Scientist: The target is probable prefoldin subunit 6 from Psoroptidia, with this sequence: MDVKQQINEELNKFQTIRNQCKKILSQRGQLEIQLNENKLVKEELDLLEDGAKTFKLIGPALIKIELKEAQDNVNNRIKYITEELKRYDQTLETLTKQQDKHREAVMKLEQATQQAMSAAVASNPK

The starting minibinder is: MRRRPRIQTIRLRSPRPDGPEVTVRVLWVDDPDDPPPFPPDSPYAFVIAENEADAQAALPFIQ

Folding the sequences together gives this model.
């Protein structure tokens, strides 16, 4: 396997990881939107006064619930989404380290190619 | 991408001829068409009304 083919293989690995990172960032962005939506719902629930009645909507059904139960549900959703975002951040950190490894491999192979070309030019190549 | 507002206000005409306007609020926490993997009985929204009759009357307008 020649050096040019080795460089192309490392570049393909680098690009694959870059595409994985793009997908993860997109998924993370969608979760952040959901987190912000649930935080706004929590703010509305926290402003409710004693006269209002709270119901949960599950499919076509309305079921009476206590305000505290609704608040607990939204808090649990916020906690779950926050933990998922942390997992996405950990995955991105791992992929970034792998991407750096492949970038360094390409740089070393390109440096070796440049040194070989410089030696060829000094010996009066065509 | 969802177009549903996360806080929706529904205003209903009173069932009495001279009754006050009825207001029902819907607080969306999930998309019923593409829900995340939460427990099976997780709600899609919370509905806030003065009583159950008002909440039930608003159901056809909850989108």
């Amino acid at each position: 396997m020649d050096v040019k083919q080795q460089i192309n293989e490392e570049l393909n690995k680098f690009q694959t990881i870059r595409n994985q990172c793009k997908k993860i960032l997109s998924q993370r962005g969608q979760l952040e939107i959901q987190l912000n939506e649930n935080k706004l719902v929590k703010e509305e629930l926290d402003l409710l006064e004693d006269g209002a009645k709270t119901f949960k909507l599950i499919g076509p059904a309305l079921i009476k619930i206590e305000l505290k139960e609704a608040q607990d549900n939204v808090n649990n959703r916020i906690k779950y989404i926050t933990e998922e975002l942390k997992r996405y951040d950990q995955t991105l950190e791992t992929l970034t380290k792998q991407q750096d490894k492949h970038r360094e491999a390409v740089m070393k192979l390109e440096q070796a190619t440049q040194q070989a070309m410089s030696a060829a030019v000094a010996s009066n190549p065509k | 991408m969802r177009r549903r507002p996360r806080i929706q206000t529904i205003r209903l005409r009173s069932p009495r001829p001279d009754g006050p306007e009825v207001t029902v609020r819907v607080l969306w926490v999930d998309d019923p068409d593409d829900p995340p993997p939460f427990p099976p009985d997780s709600p899609y929204a919370f509905v806030i009304a003065e009583n159950e009759a008002d909440a039930q009357a608003a159901l056809p307008f909850i989108q």

Colleague: All structures and outcomes here are computed predictions, with no binding measured.

Scientist: What does A49->G do to the binder?

Colleague: Predicted binding is essentially unchanged. Position 49, in the binder's third strand, makes a backbone hydrogen bond to the target's K53, and glycine keeps it.

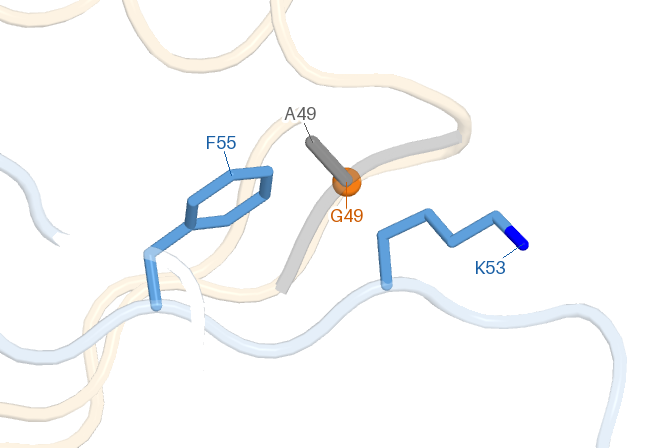
A49->G near target K53 and F55, with the old side chain gray, the new one orange and target residues blue. In every panel, a dashed line is a polar contact in that particular model; a bond that most other predictions lack is treated as absent in the text.

Scientist: And A49->I?

Colleague: It ranks about level with the start. The backbone bond stays, isoleucine reaches the target's F55, and the binder's F46 meets target T54, all without a clear benefit.

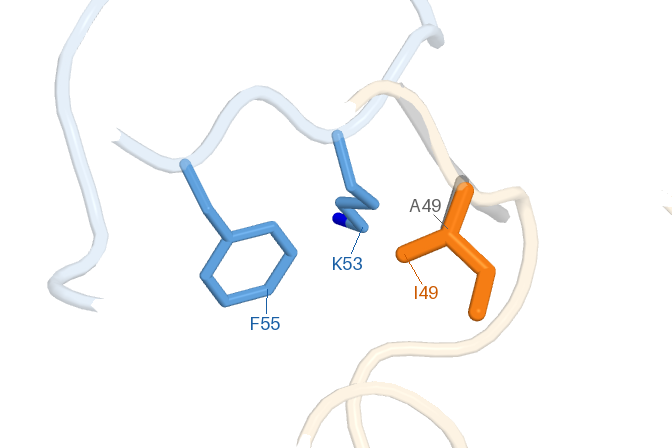
A49->I near target K53 and F55.

Scientist: What about A45->E, in the same strand?

Colleague: Predicted binding is far weaker. Alanine bonds to the backbone of the target's L57 and nestles against that residue. With glutamate, the complex cannot be modelled reliably, perhaps because a larger, charged group fits poorly beside leucine.

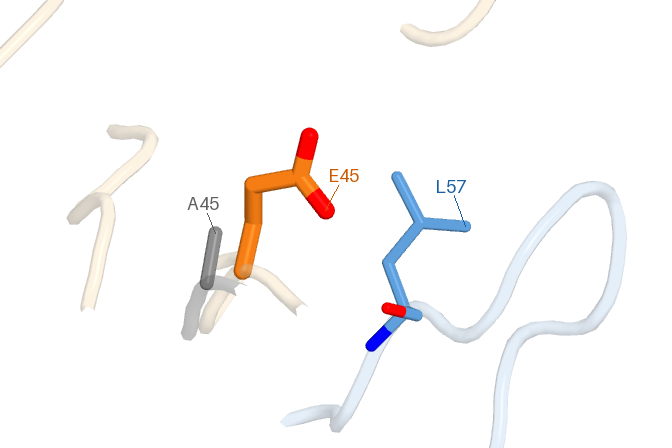
A45->E beside target L57.

Scientist: How does Y44->R fare?

Colleague: It ranks higher and becomes the running best. Tyrosine pairs with the backbone of the target's L57 and rests on G59. Arginine keeps both contacts, leans against L57 and hydrogen-bonds to the G59 backbone, which its long, polar side chain may suit. Elsewhere, binder R6 and P37 gain contact with target V41 and Y80 respectively, while binder D30 loses its salt bridge to target R77.

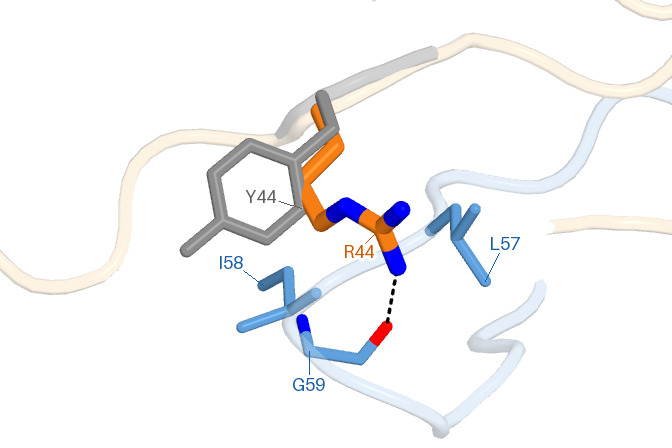
Y44->R with target L57, I58 and G59.

Scientist: With that carried forward, what does A49->W do?

Colleague: It is computed to be strongly unfavorable. The backbone bond to the target's K53 survives, so the contacts don't explain the drop. Tryptophan may be too bulky for a site that accepts glycine and isoleucine.

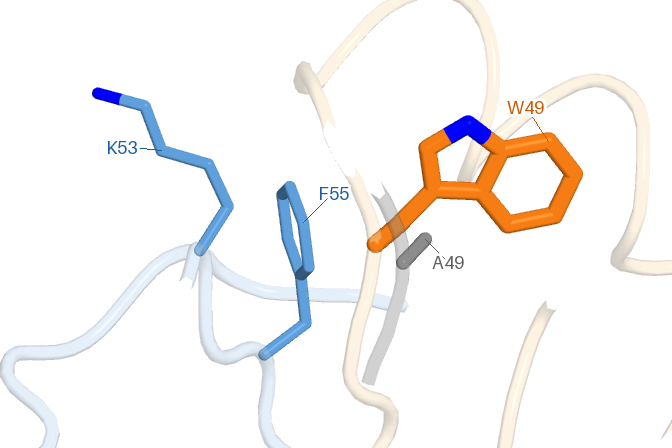
A49->W near target K53 and F55.

Scientist: And V47->H/A49->Q?

Colleague: The candidate ranks far lower, with no dependable placement on the target. V47 normally pairs with the backbone of target F55 and touches L62, while A49 bonds to target K53. A polar histidine may suit that greasy spot badly, but the two edits can't be separated.

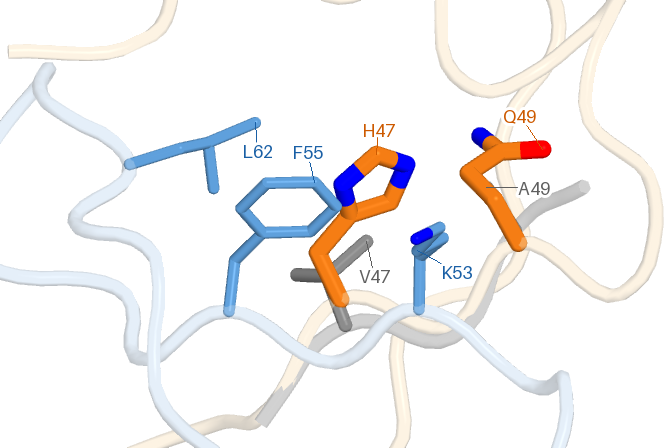
V47->H/A49->Q with target K53, F55 and L62.

Scientist: What about V29->L, in a binder loop?

Colleague: It is computed to be neutral. Valine contacts the target's R77 and makes a backbone hydrogen bond to it. Leucine loses that bond but touches both V41 and R77, possibly an even trade.

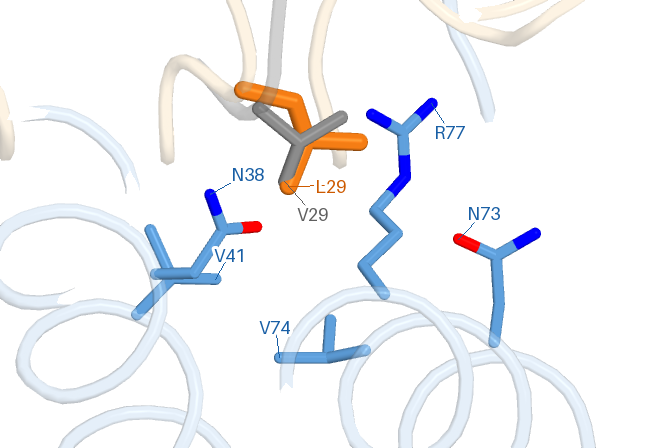
V29->L among target N38, V41, N73, V74 and R77.

Scientist: Does Q56->S, in the binder's helix, matter?

Colleague: The ranking hardly moves. Both glutamine and serine only graze the target's L62, so there seems little to lose.

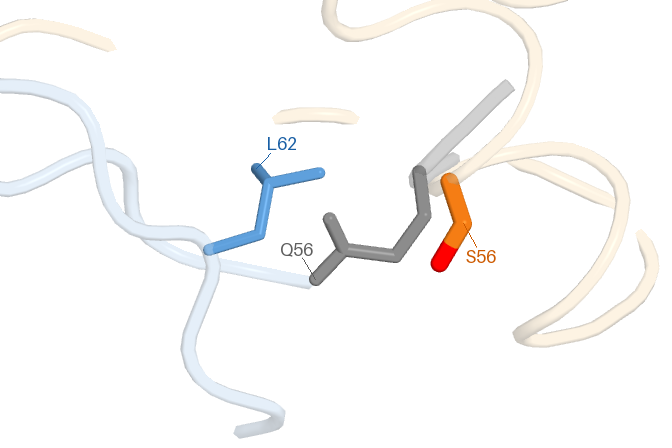
Q56->S near target L62.

Scientist: How about V29->S/R44->M?

Colleague: Predicted binding is much weaker. Serine gives up valine's hold on the target's R77, merely brushing it and N38. Methionine keeps the backbone bond to target L57 but loses arginine's other contacts with L57 and G59. Binder W28 also leaves L57, although D30 regains its salt bridge. Either edit could be responsible.

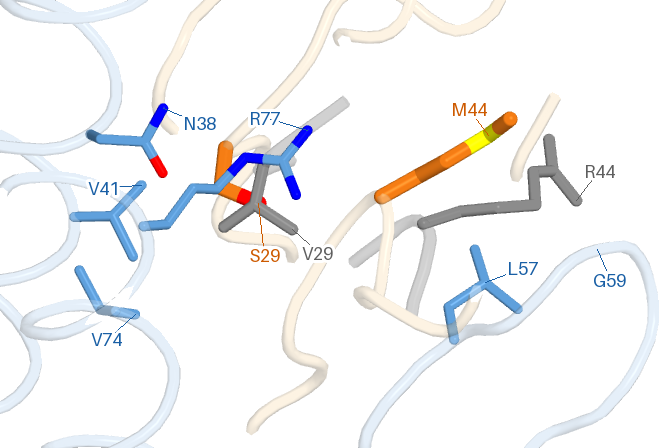
V29->S/R44->M with target N38, V41, L57, G59, V74 and R77.

Scientist: And S42->A?

Colleague: It ranks about the same as the running best. Either residue in this loop only skims the target's I58 and R77, so the hydroxyl appears dispensable.

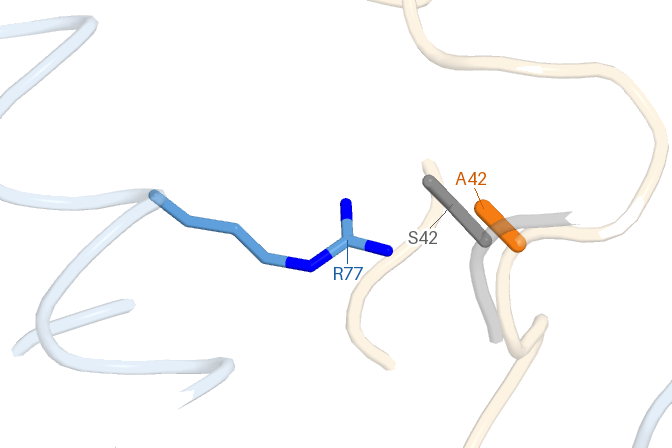
S42->A near target R77.

Scientist: What happens with R6->H?

Colleague: Predicted binding holds steady. Arginine, in the binder's opening loop, forms a salt bridge with the target's E37 and touches V41. Histidine lies against E37 and L40 without the bridge, suggesting that this charge pair isn't essential.

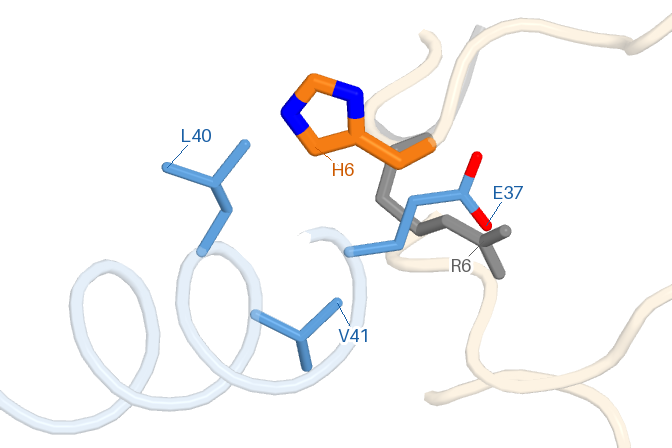
R6->H with target E37, L40 and V41.

Scientist: And R44->F?

Colleague: That edit is predicted to impair binding. Phenylalanine retains only the backbone bond to the target's L57, and its ring cannot donate a hydrogen bond to G59. Binder W28 and P37 also lose contact with target L57 and Y80 respectively. D30's salt bridge returns but apparently doesn't compensate.

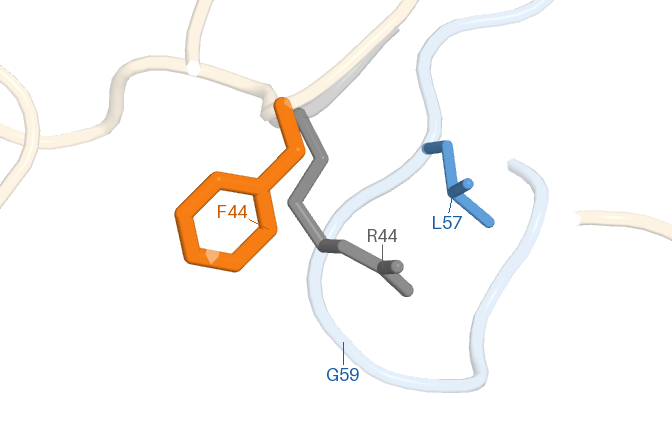
R44->F with target L57 and G59.

Scientist: What about its neighbor, P43->D?

Colleague: The candidate ranks lower. Proline sits against the target's K56 and makes a backbone hydrogen bond to R77, whereas aspartate bonds to N73. Binder R44 loses its backbone pairing with target L57, and binder D34 comes near the like-charged target E37. Proline's rigidity may help align the start of the strand.

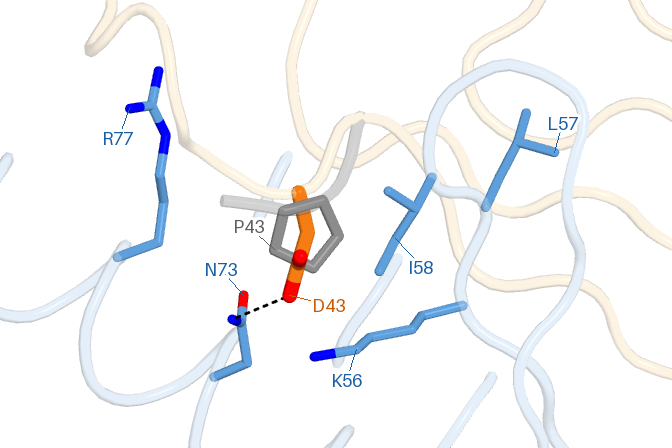
P43->D among target K56, L57, I58, N73 and R77.

Scientist: How does E52->L do, in the helix?

Colleague: It makes no real difference to predicted binding. Glutamate touches the target's F55, and leucine reaches L62 as well. Meanwhile, binder R44 loses its contacts with target G59 and keeps only its backbone bond to L57. The changes may cancel, or those arginine contacts may matter less than they seem to.

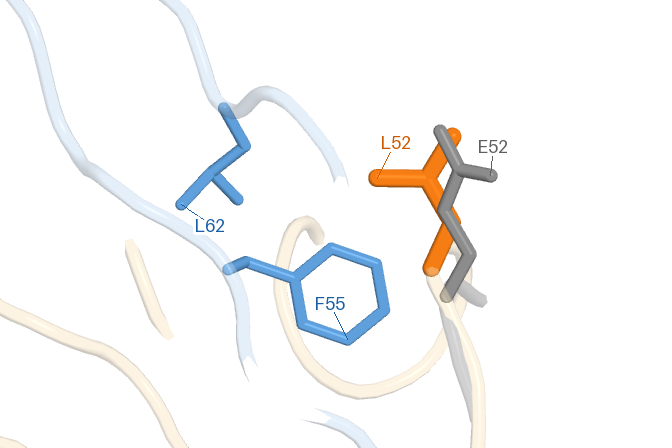
E52->L with target F55 and L62.

Scientist: What does R6->N/N51->A give?

Colleague: Predicted binding is stronger, making this the running best. N6 still touches the target's E37 but gives up the salt bridge and V41. Position 51 remains at the fringe of target K53 and F55. Binder V29 gains contact and a backbone hydrogen bond with target N38, while R44 no longer rests against L57 or G59. The loop's new hold may help, but neither edit can be credited alone.

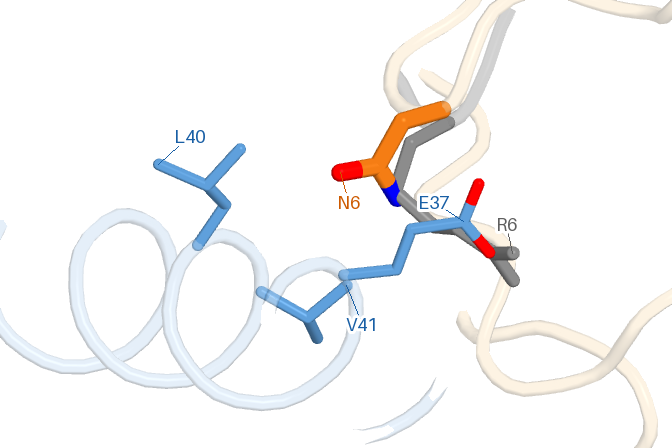
R6->N with target E37, L40 and V41.

Scientist: Keeping both edits, what about Q56->R?

Colleague: It ranks about level. Where glutamine hardly reaches the target's L62, arginine lies against it and hydrogen-bonds to its backbone. Since serine is neutral too, this position seems to contribute little.

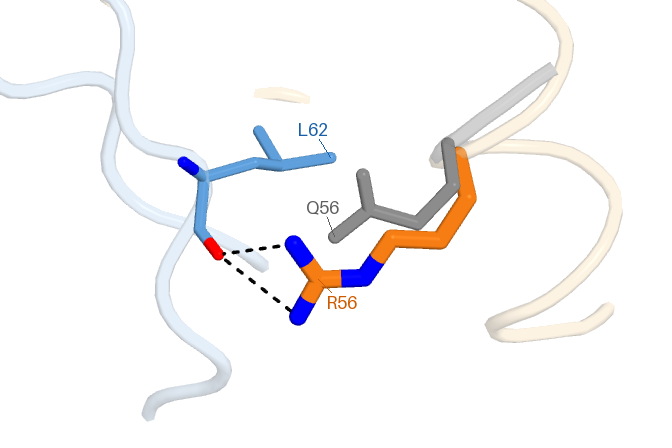
Q56->R near target L62.

Scientist: And V47->S?

Colleague: It is predicted to impair binding severely, leaving the binder's position uncertain. Valine pairs with the backbone of the target's F55 and meets L62. Serine is smaller, polar and less inclined to form strands, so it may undermine both roles.

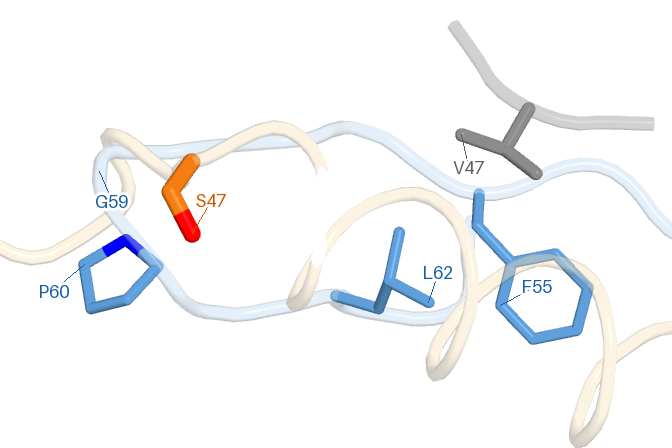
V47->S, laid onto the earlier design's pose, with target F55, G59, P60 and L62.

Scientist: What about R3->E/F46->M?

Colleague: This pair ranks far lower and yields no trustworthy complex. R3, in the opening loop, only grazes the target's I33, while F46 nestles among target K56, I65, A70, N73 and V74. Losing that ring is the likelier cause, though the charge reversal can't be excluded.

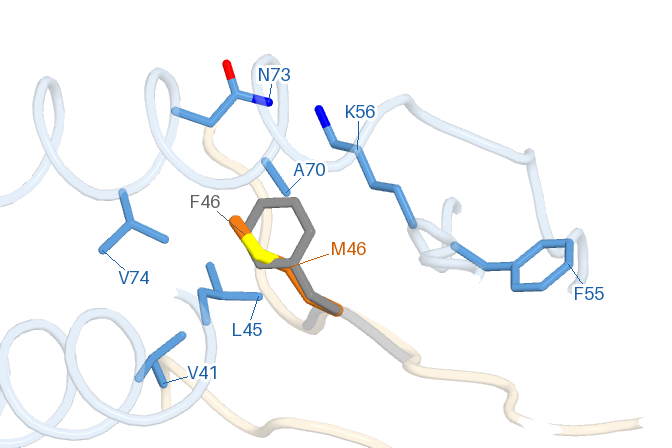
F46->M among target V41, L45, F55, K56, A70, N73 and V74.

Scientist: And N6->R/R44->G?

Colleague: The pair is computed to be unfavorable. R6 regains the salt bridge to the target's E37 and contact with V41, and glycine keeps the backbone bond to L57. Binder V29, however, loses target N38. That loss or glycine's flexibility could explain the drop.

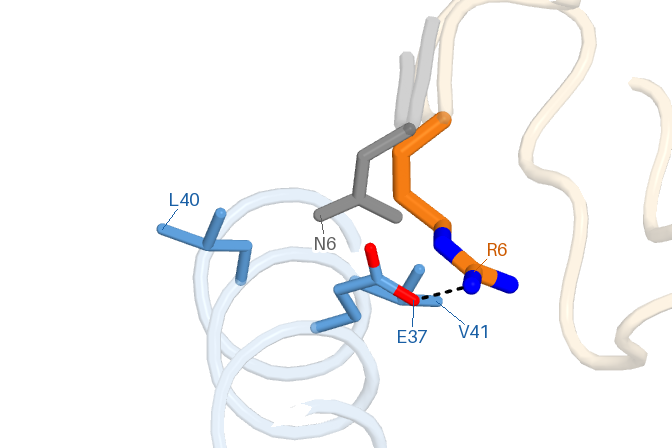
N6->R with target E37, L40 and V41.

Scientist: Which design comes out best overall?

Colleague: The one carrying R6->N/Y44->R/N51->A, which ranks far higher than the start and has a confidently predicted interface: MRRRPNIQTIRLRSPRPDGPEVTVRVLWVDDPDDPPPFPPDSPRAFVIAEAEADAQAALPFIQ

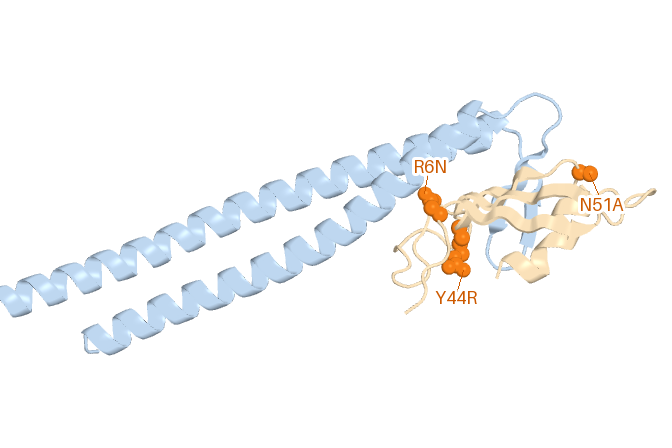
The whole final complex, with the target pale blue, the binder pale orange and side chains that differ from the start as orange spheres.

Scientist: So what does this target want from a binder?

Colleague: The predictions favor a strand, binder positions 44 to 49, paired with the backbone of the target's K53, F55 and L57. Along it, they favor small alanine at 45, hydrophobic valine at 47 and probably an aromatic ring at 46. Proline beats aspartate at 43, and arginine beats tyrosine and phenylalanine at 44, although its side-chain contacts vary between models.

Against the target's helices, valine or leucine serves at binder position 29, near target V41 and R77. Binder L27 covers target V41, E44 and L45, R25 forms a salt bridge with E44, and F38 meets R77 and Y80, though no edit tests those three. N6 with A51 is favored as a pair, while positions 42, 52 and 56 tolerate the edits tried.

The predictions argue against acidic residues at 43 or 45, polar ones at 47 and tryptophan at 49. They also give little reason to chase extra contacts at the edges, which repeatedly leave the ranking unchanged.